# Nanobody variants against a Cyanophyceae glyoxalase family protein

The target was a glyoxalase/bleomycin resistance protein/dioxygenase from Cyanophyceae.

Target sequence: MHHVSIRTADIFRSIAFYGLLGFEVEERFTTGMTLACWLAGALGRIELIQIPEPKPAPDAWLDEHYTGYYHTSFLVDDVAATVERLAAAGVPVLLEPRPQQIGERTYMVAFIVDPDGLPIELLAAA

Starting nanobody, numbered sequentially: QVQLQESGGGLVQAGGSLRLSCAASGQISSNYVMGWFRQAPGKEREFVALISLKDGIPYYADSVQGRFTISRDNAETTVYLQMNSLKPEDTAVYYCAAYKRPETPTEKLEYYWGQGTQVTVSS

Predicted complex (target, then binder):
Amino acid sequence: MHHVSIRTADIFRSIAFYGLLGFEVEERFTTGMTLACWLAGALGRIELIQIPEPKPAPDAWLDEHYTGYYHTSFLVDDVAATVERLAAAGVPVLLEPRPQQIGERTYMVAFIVDPDGLPIELLAAA
Amino acid sequence: QVQLQESGGGLVQAGGSLRLSCAASGQISSNYVMGWFRQAPGKEREFVALISLKDGIPYYADSVQGRFTISRDNAETTVYLQMNSLKPEDTAVYYCAAYKRPETPTEKLEYYWGQGTQVTVSS
């Protein structure tokens, strides 16, 4: 897998946000009047595409009946510390850090929201 | 509510340099993006470079990467485009552009445009 592609209303705000998660701009490019970039992280790449007439995405966090992409998940060293740092930077928190059994293992889990309202899971092995 | 005034265009030989300026006035703030588009005769207006006034992060079209440098002077609300190693295919009317960064994920992005300045690169 090369990247996940995300449409955003403001690419500068999204670049800054994903920077808080350890992503850095790898390449900036354009198509017509559309700004785009690739952000490289430890385990993957995000593509951001700025769109000029954005519409709200379906709210998959509030309505479990939507199919399609739901959230991305990022492995972090310490979920509680990461959430505290992100909240101090003004990032909204959807689910406070808590233990969660996923299959046979227990993880620490939290959810935050990206600048365009997309859910992001933070995950650490318990 | 934003007025943009370009200057610095002209005629230059291939391999030469020019520096464009765009001064903004009106209801403009650091939460704006400013930069340049260009339009050659018979072609669509195309992106050249943009810079966020707040953080100075630039974007360049592939065709100008490494040859053009966009910079800002927030004290005068002015952006500059340093154009080096000019080629005949850079010949176009260069338009200053600006837009306010949206505050919500559903806010429409709308460009303000300058009048344009001619850049002609002779071979």

All structures and binding outcomes were computed predictions, not measurements.

## 1. R101S

R101S scored level with the starting design, which remained the current lead. In the binder's CDR3, Arg101 had formed a salt bridge with Asp10 in a target loop, and serine replaced this with a hydrogen bond. Binder Phe47 also gained a backbone hydrogen bond to target Gly32. The charge pair appeared dispensable, or was offset by the new contacts.

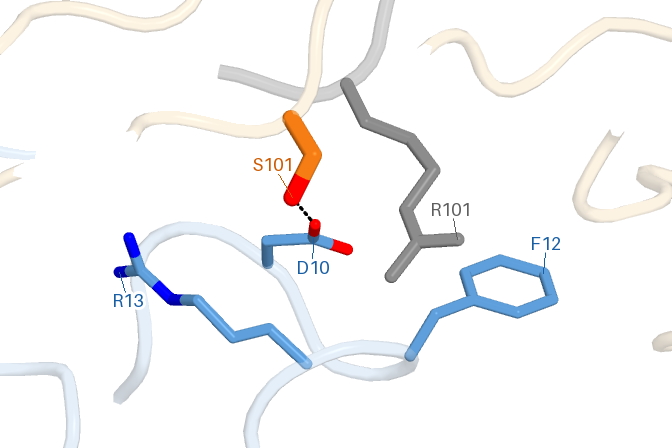
R101S near target Asp10, Phe12 and Arg13, with the old side chain gray, the new one orange and target residues blue. These views use one predicted model apiece and draw its polar contacts as dashes; only those that persist from model to model count as bonds in the text.

## 2. Y59K

Y59K was strongly disfavored by the calculation and was dropped. Tyr59, in the binder's CDR2, had rested against helical Ile11 and Phe12 and strand residues Arg28 and Leu35 of the target. The variant could not be placed reliably, so its contacts were unknown. This largely nonpolar patch probably offered little compensation for burying a charge, particularly beside an arginine.

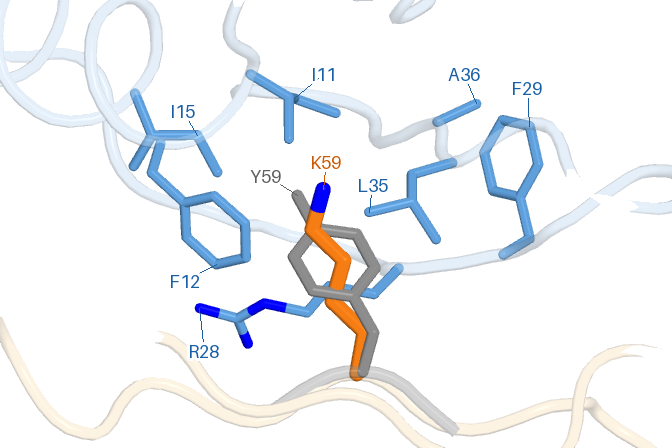
Y59K laid onto the earlier design's pose, among target Ile11, Phe12, Arg28 and Leu35.

## 3. P58W/Y59F/L109R

P58W/Y59F/L109R was predicted to stabilize the complex and became the current lead. In CDR2, Trp58 kept the backbone hydrogen bond to target Arg28 and added packing against it. Binder Phe59 retained the tyrosine's partners and also reached target Ile15, Thr30 and Cys37, perhaps settling more easily without a hydroxyl.

In CDR3, Leu109 had engaged only target Pro52. Arginine, with its several hydrogen-bond donors, bonded to the backbone of target Ala9, Ile51 and Pro52 and lay against Gln50, although binder Tyr99 lost its hydrogen bond to that glutamine. The gain could not be assigned to any one substitution.

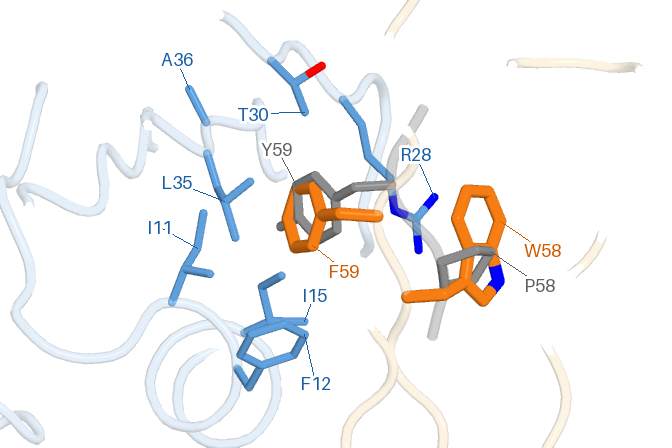
Y59F and P58W with target Ile11, Phe12, Ile15, Arg28, Thr30 and Leu35.

## 4. L50M/T104E

The calculation did not distinguish L50M/T104E from the current lead, and neither substitution was kept. In CDR2, Leu50 had only grazed target Phe12 and Leu35, whereas methionine packed against Phe12. In CDR3, Thr104 had brushed target Ala9, and glutamate found no lasting partner. Losses elsewhere, including binder Phe59 against target Cys37, may have cancelled the added packing.

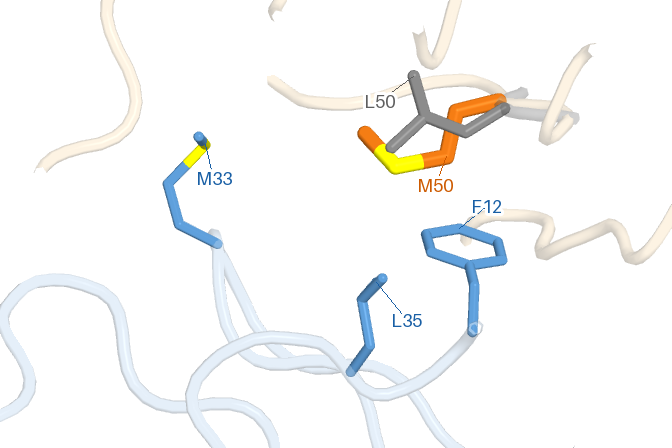
L50M beside target Phe12, Met33 and Leu35.

## 5. R109V/Y111N

R109V/Y111N scored below the current lead and was discarded. Neither new CDR3 residue stayed in contact with the target. Valine could not supply arginine's hydrogen bonds to the backbone of target Ala9, Ile51 and Pro52, and asparagine gave up the ring that had covered target Met33. Either loss, or both, could have caused the decline.

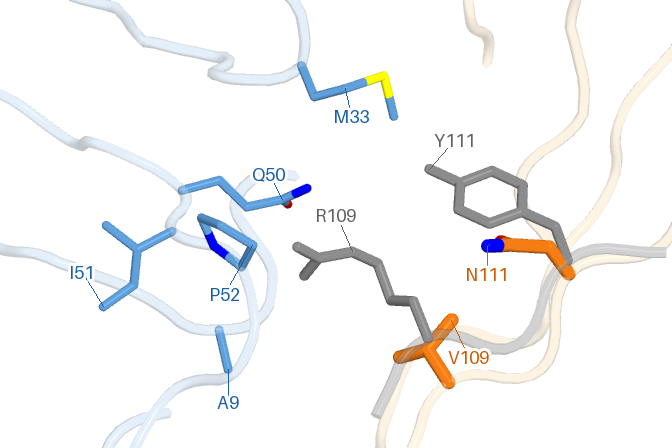
R109V/Y111N with target Ala9, Met33, Gln50, Ile51 and Pro52.

## 6. F59P

F59P was roughly equal to the current lead by the score and was not adopted. Of the broad target patch under the phenylalanine, proline touched only Arg28. The pose shifted, bringing binder Leu50, Asp55 and Trp58 against target Leu35, Phe12 and Ile11, respectively. Neighbors may thus have compensated for the missing ring, suggesting that the earlier lysine had suffered from more than a loss of aromatic packing.

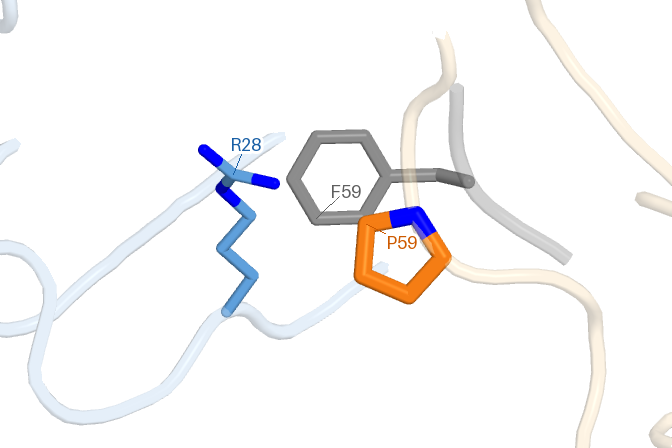
F59P near target Arg28, with the old binder laid onto the new pose.

## 7. W58E/R101I/P102L

W58E/R101I/P102L was neither favored nor disfavored, leaving the current lead in place. Binder Glu58 preserved the backbone hydrogen bond to target Arg28 but not the packing. Binder Ile101 still touched target Asp10, Phe12 and Arg13, without the salt bridge. Binder Leu102 added contact with target Ala9 and moved its backbone hydrogen bond from target Arg13 to Asp10, while binder Glu103 took up Arg13. Binder Arg109 lost its bonds to target Ile51 and Pro52, so gains and losses plausibly balanced.

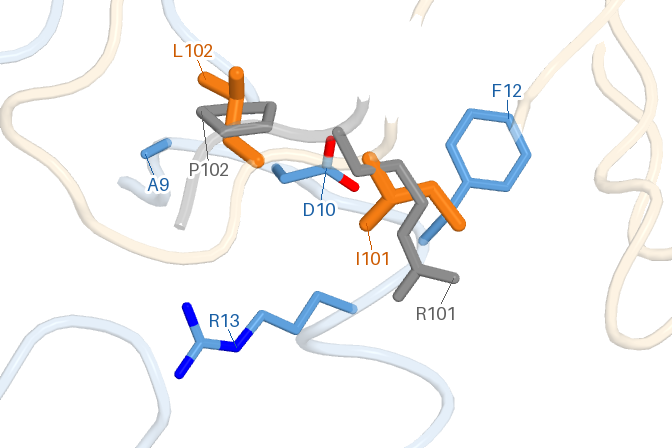
R101I/P102L beside target Ala9, Asp10, Phe12 and Arg13.

## 8. V33F

V33F was predicted to destabilize the complex severely and was rejected. Val33, in the binder's CDR1, had sat against target Phe12, and no dependable arrangement emerged for the variant. Several other binder residues already surrounded that target ring, so there was probably too little room for a much larger side chain.

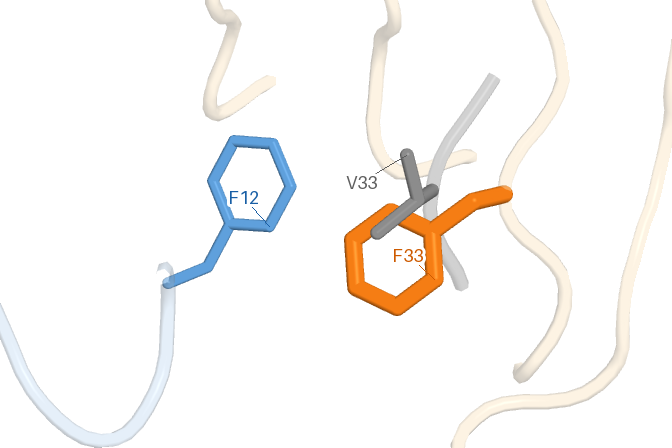
V33F next to target Phe12.

## 9. L50H/S52L/T104I

L50H/S52L/T104I scored far below the current lead and was set aside. In CDR2, Ser52 had packed against target Phe12 with Leu50 at its edge, while Thr104 in CDR3 had only skimmed target Ala9. The variant's placement was too uncertain to read new contacts. Crowding or added polarity around target Phe12 was a plausible cause, but no substitution was tested alone.

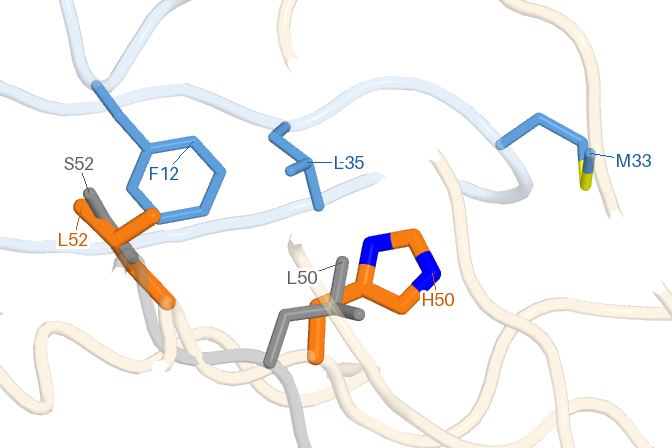
S52L and L50H with target Phe12, Met33 and Leu35.

## 10. P102E

P102E left predicted stability about unchanged and was not carried forward. Binder Pro102 had contacted target Asp10 and made a backbone hydrogen bond to Arg13, whereas glutamate held no consistent contact. Binder Arg101 also lost its salt bridge to target Asp10, but binder Tyr99 gained a hydrogen bond there. CDR3 seemed able to satisfy this aspartate in more than one way.

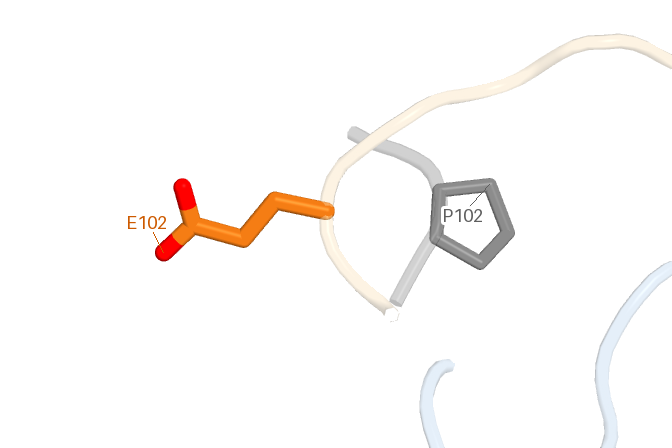
P102E with the old binder laid onto the new pose and no target residue close enough to draw.

## 11. P105Y

The calculation disfavored P105Y, so proline stayed. Both residues at this CDR3 position leaned on target Pro56. With tyrosine, however, binder Thr106 lost its packing on that proline, and binder Arg109 lost its hydrogen bond to target Pro52. The restricted backbone of binder Pro105 may have helped position its neighbors.

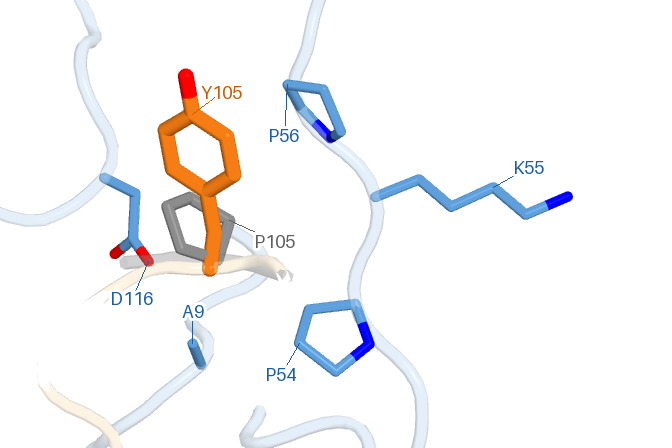
P105Y near target Pro54, Lys55, Pro56 and Asp116.

## 12. V33I/L50K/F59Y

V33I/L50K/F59Y was far inferior by the score, and the current lead was retained. All three binder positions had bordered target Phe12, and the variant yielded no trustworthy pose. Tyrosine at 59 had been accommodated in the starting design, so extra bulk at 33 or a charge at 50 seemed likelier causes, though neither was isolated.

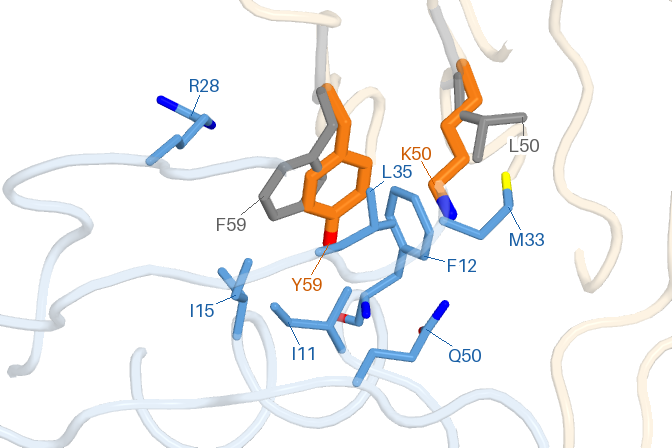
F59Y and L50K laid onto the earlier design's pose, near target Ile11, Phe12, Arg28, Met33 and Leu35.

## 13. P102L/T104S

P102L/T104S scored above the current lead and replaced it. Binder Leu102 packed against target Ala9 and formed a backbone hydrogen bond to Asp10, possibly using the amide hydrogen that proline lacks. The backbone bond to target Arg13 passed to binder Glu103, and binder Pro105 met target Asp116. Binder Ser104, like the threonine, made only marginal contact.

Binder Arg101 lost its salt bridge to target Asp10 but also escaped the like charge of target Arg13. Leucine had earlier appeared in a neutral combination, so its own contribution remained unresolved.

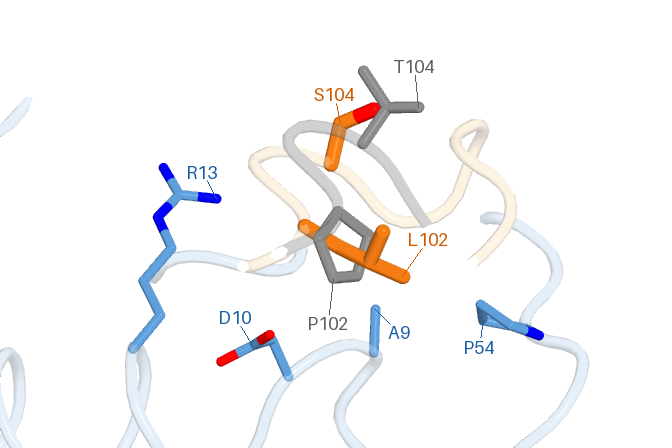
P102L/T104S with target Ala9, Asp10, Arg13 and Pro54.

## 14. Y99R

Y99R was favored by the calculation and became the current lead. In CDR3, Tyr99 had been only loosely in touch with target Asp10, Phe12 and Gln50. Arginine formed a salt bridge with Asp10, from which binder Arg101 withdrew, and binder Arg109 recovered a bond to the backbone of target Ile51. The gain belonged to this single substitution and probably came from giving the acidic side chain a well-placed positive partner.

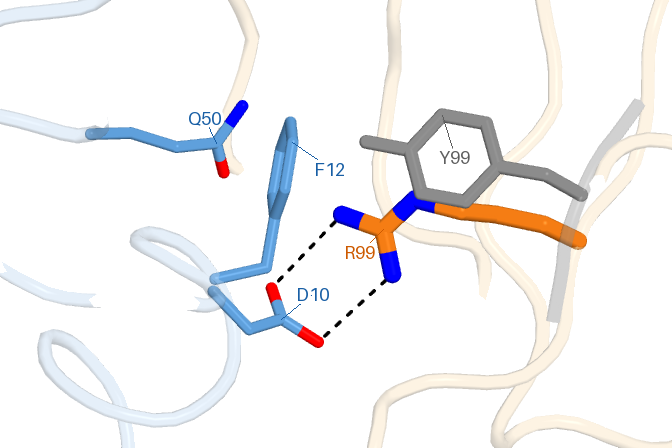
Y99R beside target Asp10, Phe12 and Gln50.

## 15. K100P/T106S

K100P/T106S scored on a par with the current lead and was not taken up. Neither lysine nor proline at binder position 100 engaged the target steadily. Further along CDR3, serine loosened the contact that Thr106 had made with target Pro56, suggesting that this packing contributed little.

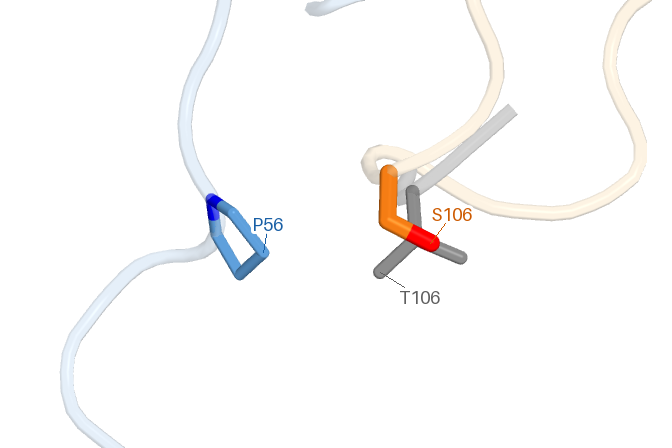
T106S next to target Pro56.

## 16. E103D/S104W/R109M

E103D/S104W/R109M was predicted to destabilize the complex and was dropped. Binder Asp103 maintained the backbone hydrogen bond to target Arg13, and binder Trp104 reached a new target patch of Pro92, Val113, Asp114 and Pro115. Binder Met109 touched target Asp10 but lacked arginine's bonds to the target backbone. That loss may have outweighed the added surface, although the tryptophan could have carried its own cost.

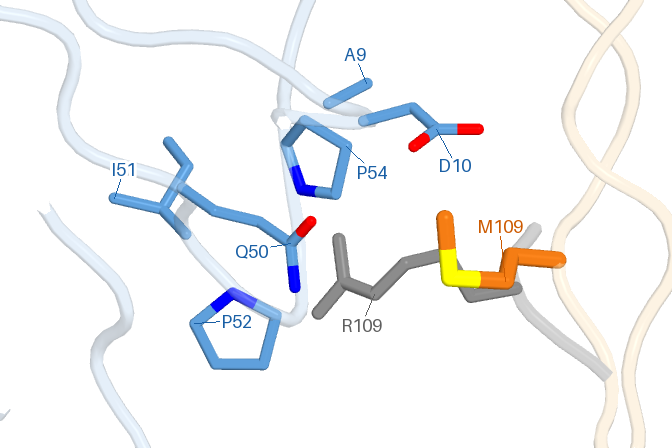
R109M with target Ala9, Asp10, Gln50, Ile51 and Pro52.

## The resulting design

The best design carried P58W/Y59F/Y99R/P102L/T104S/L109R. It scored far above the starting nanobody, and its interface was predicted with confidence.

Final sequence: QVQLQESGGGLVQAGGSLRLSCAASGQISSNYVMGWFRQAPGKEREFVALISLKDGIWFYADSVQGRFTISRDNAETTVYLQMNSLKPEDTAVYYCAARKRLESPTEKREYYWGQGTQVTVSS

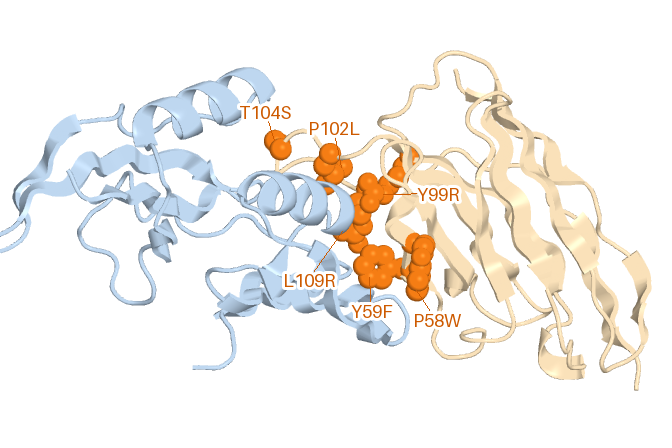
The final complex, with the target pale blue, the binder pale orange and side chains that differ from the start as orange spheres.

## What the predictions favored

The predictions favored a close, uncharged fit around target Phe12 and its nonpolar neighbors, supplied by binder Val33, Leu50, Ser52, Ile57 and Phe59. Position 33 preferred compact valine to phenylalanine. Position 59 accepted an aromatic ring, or proline with a shifted pose, but not lysine. Alongside, binder Trp58 held target Arg28, while framework Phe37 and Phe47 covered target Met33, Thr30 and Leu35.

In CDR3, they favored well-placed polar partners: Arg99 for target Asp10, the clearest individual gain, and Arg109 for the backbone of target Ala9, Ile51 and Pro52. The main chain at binder positions 102 and 103 bonded to target Asp10 and Arg13, with leucine at 102 and serine at 104 favored as a pair. Positions 100, 101 and 106 tolerated the changes tried.

The calculations argued against adding bulk or charge at the CDR1 and CDR2 positions enclosing target Phe12, and against tyrosine in place of binder Pro105. Both combinations that made binder position 109 nonpolar were also disfavored, even when one of them reached new target surface.